Designing a nanobody against protein-L-isoaspartate O-methyltransferase

The nanobody covers a surface made largely of loops and strands on protein-L-isoaspartate O-methyltransferase from a Micrarchaeota archaeon. Aromatic side chains, prolines and methionines lie there among polar and charged groups.

Target sequence: MDSDAELVQQLLAGGWIRTERVKKAFLAVDRIFFVPEGARISAYEDYPMPIGYGQTISAPSVVAFMLEELDVQDGAKVLELGTGSGYNAALLSHLAGPKGKIVSVDIVPELTELAKNNLKKYGKAKNASLFSGDGSCGYDEEAPYDRIIVTAGMPYIEGHPLIKQLKADGKLIAPVGSRLHQDLILYSRGAYKKALPVMFVPLIGKCGFPRE

Starting nanobody: QVQLVESGGGLVQAGGSLRLSCAASGRTSSIYVVGWFRQAQGKEREFVATIIWRSGSTYYTNSVKGRFTISRDDATNTVYLQMNSLKPEDTAIYYCAALNFPSNRLPDEPENYQYWGQGTQVTVSS

Predicted starting complex, target first:
Amino acid sequence: MDSDAELVQQLLAGGWIRTERVKKAFLAVDRIFFVPEGARISAYEDYPMPIGYGQTISAPSVVAFMLEELDVQDGAKVLELGTGSGYNAALLSHLAGPKGKIVSVDIVPELTELAKNNLKKYGKAKNASLFSGDGSCGYDEEAPYDRIIVTAGMPYIEGHPLIKQLKADGKLIAPVGSRLHQDLILYSRGAYKKALPVMFVPLIGKCGFPRE
Amino acid sequence: QVQLVESGGGLVQAGGSLRLSCAASGRTSSIYVVGWFRQAQGKEREFVATIIWRSGSTYYTNSVKGRFTISRDDATNTVYLQMNSLKPEDTAIYYCAALNFPSNRLPDEPENYQYWGQGTQVTVSS
């Protein structure tokens, strides 16, 4: 695939993108800005790519699935744990619109800087604030959130501090399970729903998994 | 829930070709990625090629690029590995592997696969 538009057509055909809002977000956020320079020839492949520090830029289909389930509304305040390359932060920024706000946290300071540089090159994510630190217990300073998305596997969700940082009518999506095997959990209004088994990298931190 | 059966291995002269097949059965509708790995005598299992099922995106280890082609047939739930210009160092047991879950882990690591076939021997004589 040679363009963002061709990638979007594949995601539609595969059923990963289902809504006009998510389609428009993927069309607006060109993935080329968020892949490593040595991997630009493959930027539009539906494949996770290494970005360093044991992390990846997730496959576009996985990102699309999670955004469709999360259903980010215009004006939403969103917490993302696992900033990575900044790709998902840019998509969230588009979905939330100019009245919304994205708070994105990564424990790896070098990834936070990478994401800031990528978002600067992309140029259209003014409502995204990126922080470095242990975000596994959330980011209480900006709580509460309309939406929380976790892009790395968590060991638990019941009783997790993230639940207290979610607005009463908010939604959360997170992979929950062991370091290797998790279920995507959708949380809303006290209900936990298993959406899909997944295999994500571990969320490192105090309320996540220990390093190595 | 998914069973994988490799076939097509055998003995071939250097410079020759073989086509491996991996037939998937069981709960195949949710296959996310299929990979080929190989293990030479006394060595660790190593990545050869992978295909993301829905997109058809393919990736190869450097030593096989331009010589090997991975492909899929949706109708028969079968993945192929066409191996051309075979070399003695391609001698190994070749394994098919599958993952039925979306993943943000790299698909070139064997520990990121859920199901494995029994393997098929490929022997390339000089």
């Amino acid at each position: 695939m040679d363009s963002d538009a061709e990638l979007v057509q594949q995601l539609l055909a595969g059923g990963w993108i289902r809504t006009e809002r998510v389609k428009k977000a993927f069309l607006a956020v060109d993935r080329i800005f968020f892949v490593p320079e040595g991997a630009r020839i493959s930027a539009y492949e539906d494949y996770p790519m290494p970005i360093g520090y044991g992390q990846t830029i997730s496959a576009p289909s996985v990102v699309a699935f999670m955004l469709e389930e999360l259903d980010v509304q215009d004006g939403a305040k969103v917490l993302e744990l696992g900033t990575g390359s900044g790709y998902n932060a840019a998509l969230l920024s588009h979905l939330a619109g100019p009245k919304g706000k994205i708070v994105s946290v990564d424990i790896v300071p070098e990834l936070t800087e990478l994401a800031k540089n990528n978002l600067k090159k992309y140029g259209k994510a003014k409502n995204a604030s990126l922080f470095s630190g242990d975000g596994s217990c959330g980011y209480d300073e900006e709580a509460p959130y309309d939406r929380i998305i976790v892009t790395a596997g968590m060991p638990y969700i019941e009783g997790h501090p993230l639940i207290k940082q979610l607005k009463a009518d908010g939604k959360l999506i997170a992979p929950v399970g062991s370091r290797l095997h998790q279920d995507l959990i959708l949380y809303s209004r006290g209900a936990y729903k298993k959406a899909l088994p997944v295999m994500f990298v571990p969320l490192i931190g105090k309320c996540g998994f220990p390093r190595e | 829930q998914v069973q994988l059966v490799e076939s097509g291995g055998g003995l071939v002269q250097a410079g020759g070709s073989l086509r491996l097949s991996c037939a998937a059965s069981g709960r195949t509708s949710s296959i996310y990625v299929v990979g080929w790995f190989r293990q030479a005598q006394g060595k660790e299992r190593e990545f050869v090629a992978t295909i993301i099922w829905r997109s058809g995106s393919t990736y190869y280890t450097n030593s096989v690029k331009g010589r090997f082609t991975i492909s899929r047939d949706d109708a028969t739930n079968t993945v192929y590995l066409q191996m051309n210009s075979l070399k003695p160092e391609d001698t190994a047991i070749y394994y098919c592997a599958a993952l039925n879950f979306p993943s943000n882990r790299l698909p070139d690591e064997p520990e990121n696969y859920q199901y494995w076939g029994q393997g098929t021997q490929v022997t390339v004589s000089s």

Both chains are numbered sequentially, with no antibody numbering scheme. The binder's CDR2 loop lies against target E45 and Y47, while its CDR3 loop follows the target from L196 to V201 and reaches across to T56 and S58.

Each round alters the reference, meaning the best design so far. All structures are predictions, and every gain or loss in binding is computed from them rather than measured.

1. The first round changes I to Y at position 52, in CDR2, where the isoleucine rests against target Y47. Predicted affinity increases, and this design becomes the reference. The tyrosine touches both Y47 and P48 of the target, so a broad ring probably covers this loop better than a small branched side chain does.

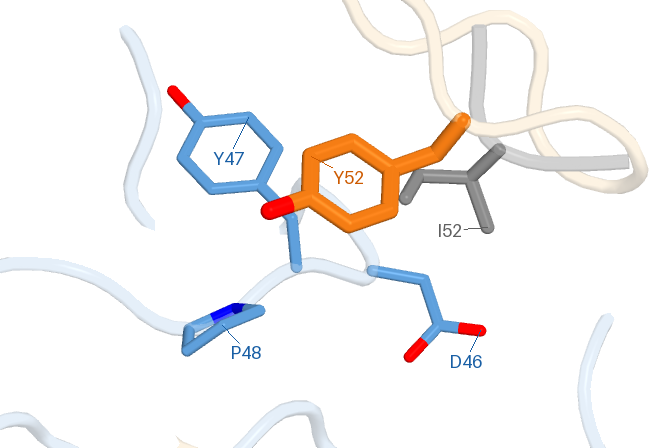
I to Y at position 52 beside target D46, Y47 and P48, with the old side chain gray, the new one orange and target residues blue. Here and below, any dashes link polar atoms that lie close in one sampled model; some don't hold up in repeat predictions, and the text doesn't count them.

2. Next come S to G at position 57, in CDR2, and N to Q at position 112, in CDR3. The serine hydrogen-bonds to target E45 and touches Y47; the asparagine touches target M199. The pair outperforms the reference in silico and is kept. Glycine gives up E45, while glutamine retains M199. Binder S55 and Y59 gain hydrogen bonds to the backbone of target D46 and P48, respectively. Glycine may let CDR2 settle differently, though neither change is tested alone.

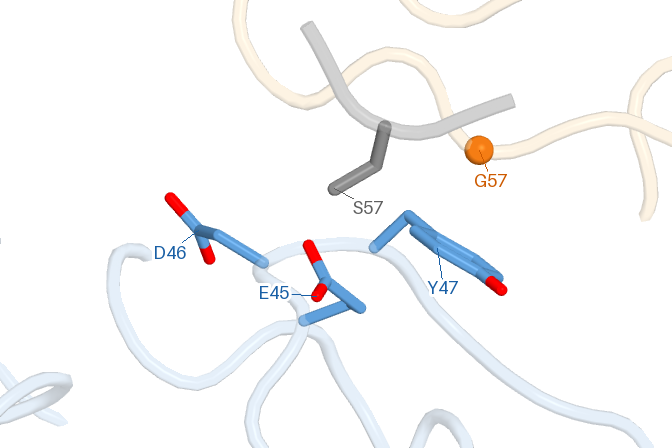
S to G at position 57, with target E45, D46 and Y47.

3. This round tries R to Q at position 105, in CDR3. The arginine lies along target M199, F200 and V201 and hydrogen-bonds to the backbone of target R179. The variant is inferior by the score and is dropped. Glutamine bonds to the F200 backbone instead and loses M199, suggesting that arginine's reach, and perhaps its charge, suits this site.

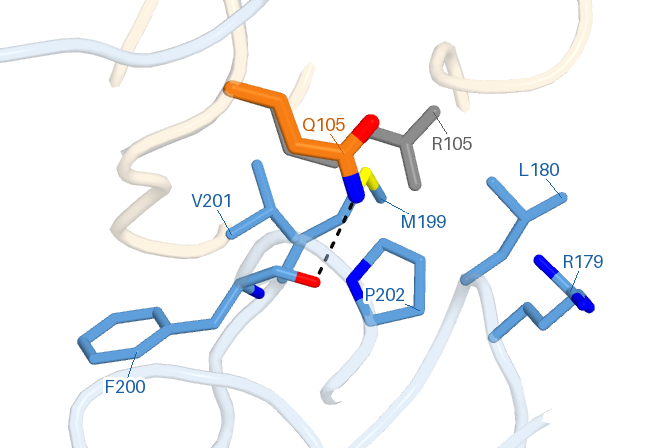
R to Q at position 105, with target R179, M199, F200 and V201.

4. R to I at position 54, in CDR2, accompanies F to Y at position 101, in CDR3. The arginine has no stable partner, and the phenylalanine sits on target P197 and V198. Predicted affinity decreases sharply, so the reference stands. Isoleucine grazes target Q10, tyrosine adds target H181 and M199, and binder Y59 loses target P50. The contacts do not readily explain so large a drop.

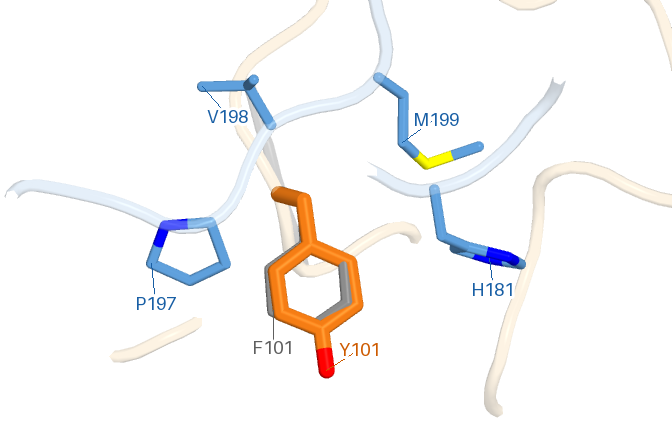
F to Y at position 101, with target H181, P197, V198 and M199.

5. The changes are Y to F at position 52, which touches target Y47 and P48, and R to E at position 105, which engages target R179 and M199 through V201. The design underperforms badly in silico and is set aside. Phenylalanine preserves the tyrosine's contacts, but glutamate keeps only V201. The shorter, oppositely charged side chain at 105 is the likelier cause, in line with round 3.

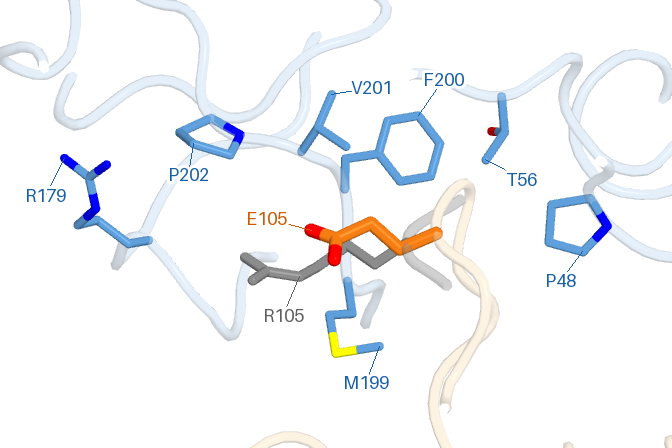
R to E at position 105, with target R179, M199, F200 and V201.

6. This round combines G to R at position 56, in CDR2, with P to Y at position 102 and N to D at position 104, in CDR3. The glycine has no lasting contact, and the proline touches target V62 and L196. The asparagine sits against target S58 and F200, with hydrogen bonds that include the backbone of target T151 and V201. The result is superior by the score, and all three changes carry forward. Tyrosine fits among target P48, A59, V62, V198 and F200 and bonds to the A59 backbone. Aspartate trades the T151 and V201 bonds for bonds to target T56 and S58, whose hydroxyls suit a carboxylate. The arginine finds no partner, so the CDR3 changes probably supply the gain, in unknown shares.

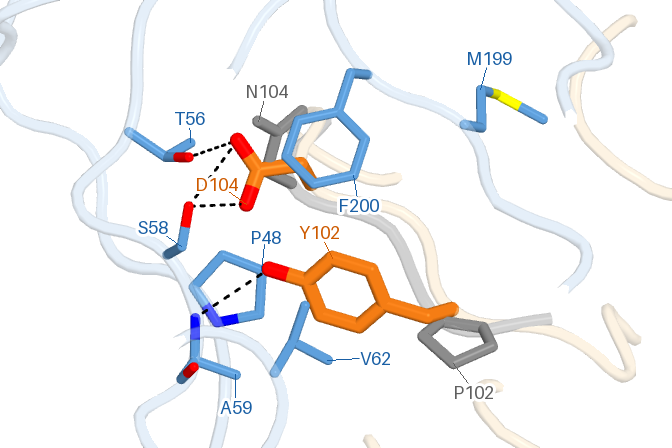
N to D at position 104 and P to Y at position 102, with target P48, T56, S58, A59, V62 and F200.

7. Within CDR3, the changes are S to T at position 103, R to Q at position 105 and P to E at position 107. The serine brushes target P48 and M199, the arginine lines target M199 through V201, and the proline has no regular partner. Predicted affinity falls steeply, and none is kept. Threonine touches M199, glutamine bonds to the M199 and F200 backbone, and glutamate skims P48. Binder Y59 loses its hold on target P48 and P50. The glutamine was unfavorable alone but may not be the whole cause.

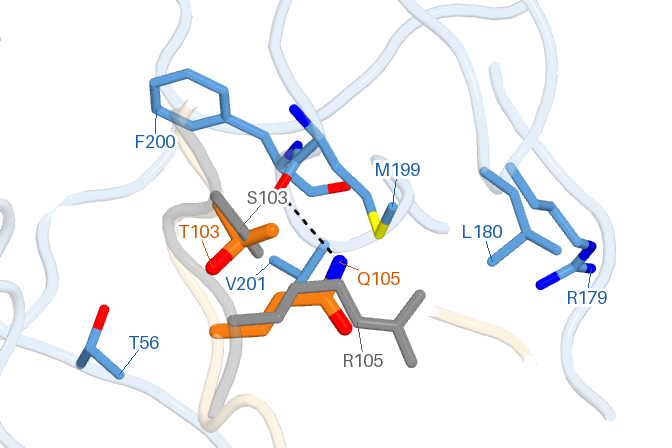
R to Q at position 105 and S to T at position 103, with target R179, M199, F200 and V201.

8. S to T at position 103 and P to E at position 107 now return with binder R105 intact, again replacing residues that have little target contact. This design is far inferior by the score and is discarded. Threonine bonds to the backbone of target M199, glutamate finds no steady partner, and binder D104 loses a bond to target T56. The pair is thus costly even without the glutamine, possibly because proline's rigidity helps shape CDR3.

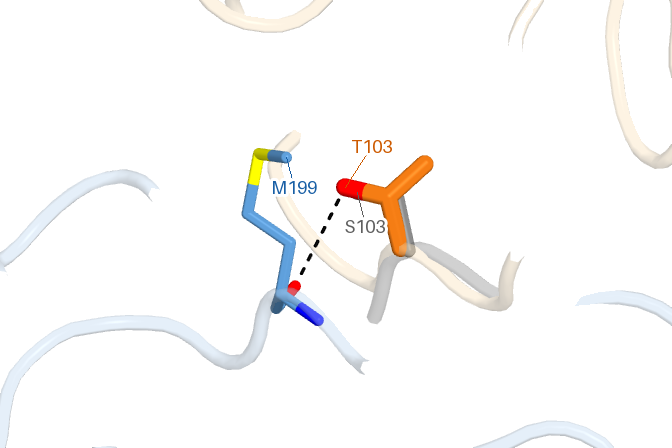
S to T at position 103, with target M199.

9. S to G at position 55, in CDR2, joins N to D at position 100 and F to V at position 101, in CDR3. The serine grazes target E45 through Y47, the asparagine has no settled contact, and the phenylalanine covers target P197 through M199. Predicted affinity is essentially unchanged, and the reference stays. Glycine and aspartate add no contacts, valine retains P197 and V198, and binder R54 gains a salt bridge to target D46. A smaller nonpolar residue may suffice at 101, or gains and losses may cancel.

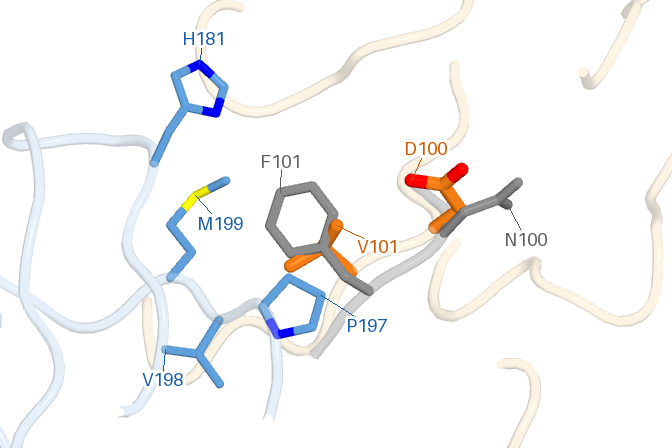
F to V at position 101 and N to D at position 100, with target H181, P197, V198 and M199.

10. L to I at position 99, in CDR3, is paired with S to T at position 103. The leucine leans on target M199, which the serine only brushes. The design outperforms the reference in silico and replaces it. Isoleucine has no persistent contact, while threonine bonds to the M199 backbone. That bond may help, although it also formed in round 8, where the glutamate at 107 now looks the likelier liability.

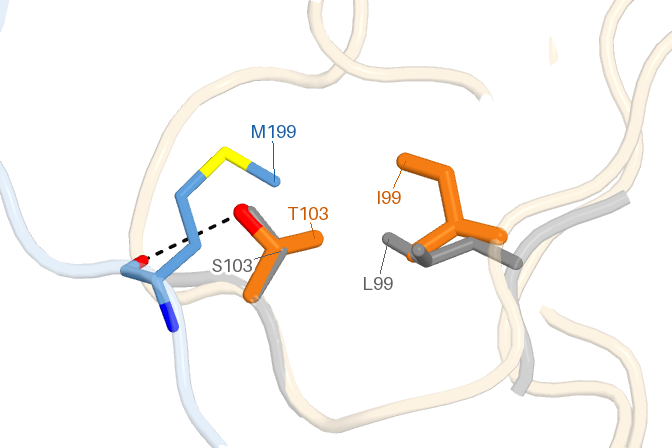
S to T at position 103 and L to I at position 99, with target M199.

11. The round tries S to R at position 55 and F to N at position 101. The serine bonds to the backbone of target D46, and the phenylalanine covers target H181 and P197 through M199. A large decrease in predicted affinity rules the pair out. Arginine keeps the D46 bond, but asparagine loses H181, and binder Y59 and Y102 lose their bonds to target P48 and A59. A polar amide plausibly suits this mostly nonpolar patch less well than phenylalanine or valine, though bulk at 55 may also matter.

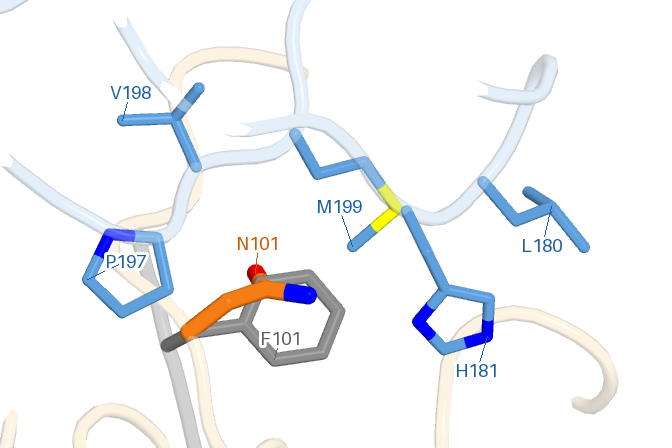
F to N at position 101, with target H181, P197, V198 and M199.

12. Three aromatics enter: Y to W at position 52, S to W at position 55 and R to F at position 105. On the target, the old residues respectively meet Y47 and P48, the D46 backbone, and M199 through V201. The variant underperforms by a wide margin in silico and is dropped. Positions 52 and 105 keep their partners, and binder W55 reaches target M1, Q10 and D46. Binder Y59 loses target P48 and P50, hinting that the larger rings disturb CDR2.

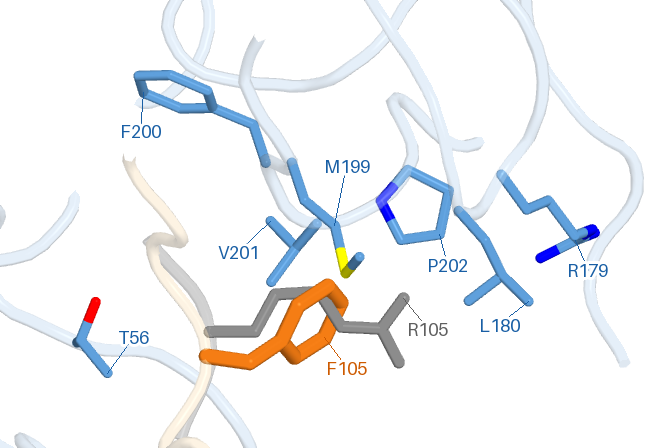
R to F at position 105, with target M199, F200 and V201.

13. Y to T at position 102 comes with Q to L at position 112. The tyrosine spans target P48, A59, V62, V198 and F200, and the glutamine touches target M199. By the score this design is greatly inferior, so the reference holds. Leucine keeps M199, but threonine retains only V198 and the main-chain bond to M199. Vacating the space the ring filled is the likely cost.

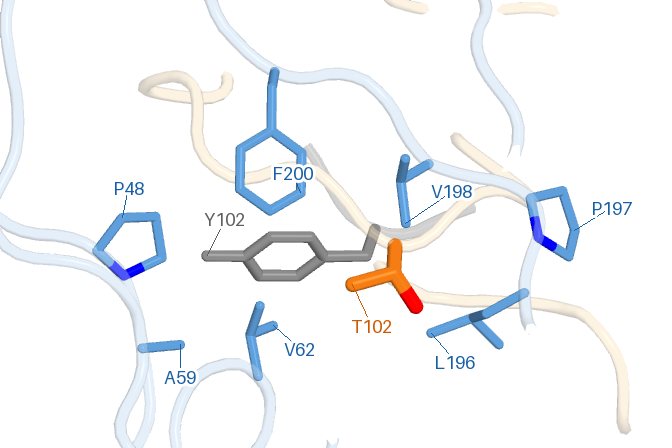
Y to T at position 102, with target P48, A59, V62, V198 and F200.

14. The changes are Y to I at position 52, beside target Y47 and P48, and D to G at position 104, which bonds to target T56 and S58 and touches F200. Predicted affinity decreases greatly, and neither is adopted. Isoleucine loses P48, glycine makes only main-chain bonds, and the nanobody shifts on the target. Reversing round 1 probably contributes, and the aspartate side chain may help fix the binder's position.

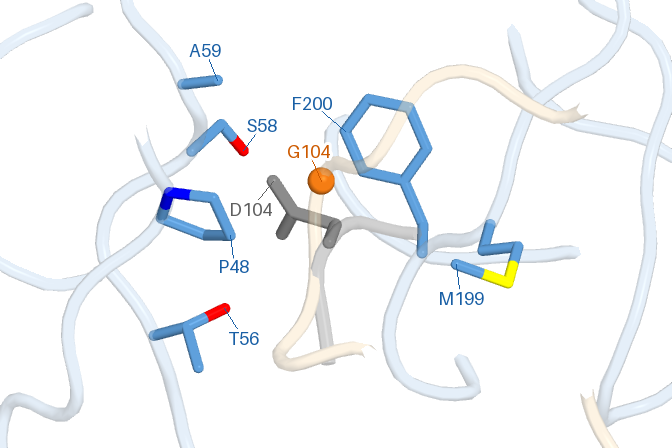
D to G at position 104, with target T56, S58, M199 and F200.

15. This round makes Y to R changes at positions 59 and 102. Binder Y59, in CDR2, touches target Y47 and P50 and bonds to the P48 backbone, while binder Y102 fills the site around target A59 and V62. In silico the pair underperforms heavily and is rejected. Binder R59 only grazes P50. Binder R102 forms a salt bridge with target D46 and a hydrogen bond to target S61 but abandons most of the ring's partners. New polar links apparently cannot replace the two tyrosines.

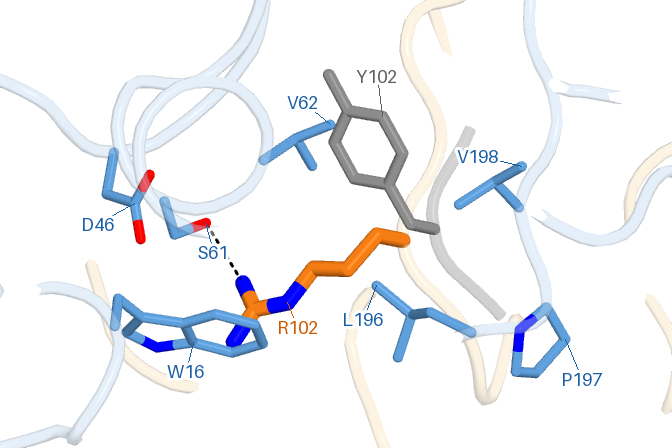
Y to R at position 102, with target W16, D46, S61 and V62.

16. Y to N at position 32, in CDR1, accompanies S to L at position 55. The tyrosine lightly contacts target D46 through P48 and A59, and the serine bonds to the D46 backbone. The design proves far inferior by the score, leaving the reference in place. Asparagine has no stable contact, leucine touches D46 without bonding, and binder T103 loses its bond to target M199. A nonpolar group beside an acid may be unfavorable, or the lost ring may have supported neighboring loops.

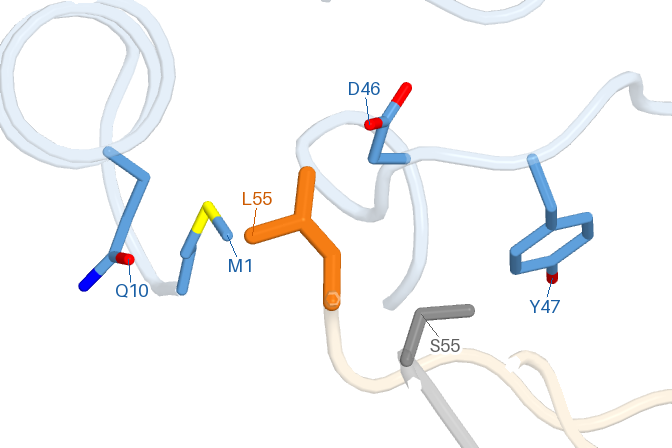
S to L at position 55, with target M1, Q10, D46 and Y47.

The best design is the one from round 10, which also carries the changes of rounds 1, 2 and 6. Its predicted affinity is far above the starting nanobody's, and its interface is modelled with confidence.

Final nanobody: QVQLVESGGGLVQAGGSLRLSCAASGRTSSIYVVGWFRQAQGKEREFVATIYWRSRGTYYTNSVKGRFTISRDDATNTVYLQMNSLKPEDTAIYYCAAINFYTDRLPDEPEQYQYWGQGTQVTVSS

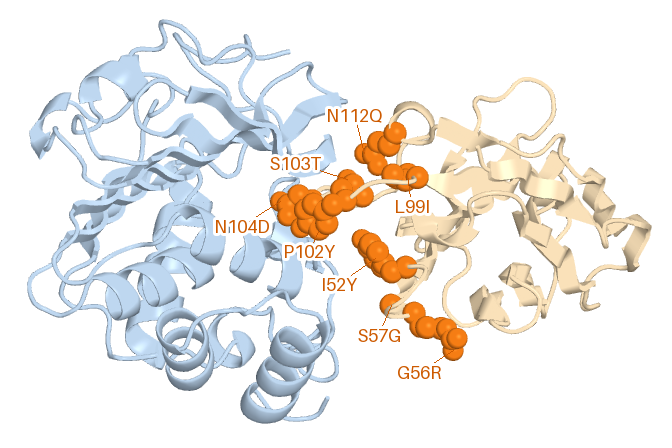
The final complex, with the target pale blue, the binder pale orange and side chains that differ from the start as orange spheres.

The predictions favor a binder whose CDR3 residues 101 to 105 follow the target's P197 to V201 stretch and hydrogen-bond to its M199 backbone. They prefer a nonpolar residue at 101, a tyrosine at 102 that fills space and bonds to target A59, an aspartate at 104 facing the hydroxyls of target T56 and S58, and a long, positively charged arginine at 105. Threonine fits at 103, at least alongside isoleucine at 99. In CDR2, they favor tyrosines at 52 and 59 against target Y47, P48 and P50, with small residues at 55 and 57.

Only positions 52 and 105 are tested alone, so the other preferences are inferred from combined changes. With that caution, the predictions argue against bulk at binder position 55, polar replacements at 101, removing the rings at 59 and 102 or the side chain at 104, replacing the arginine at 105, and exchanging the proline at 107 for glutamate.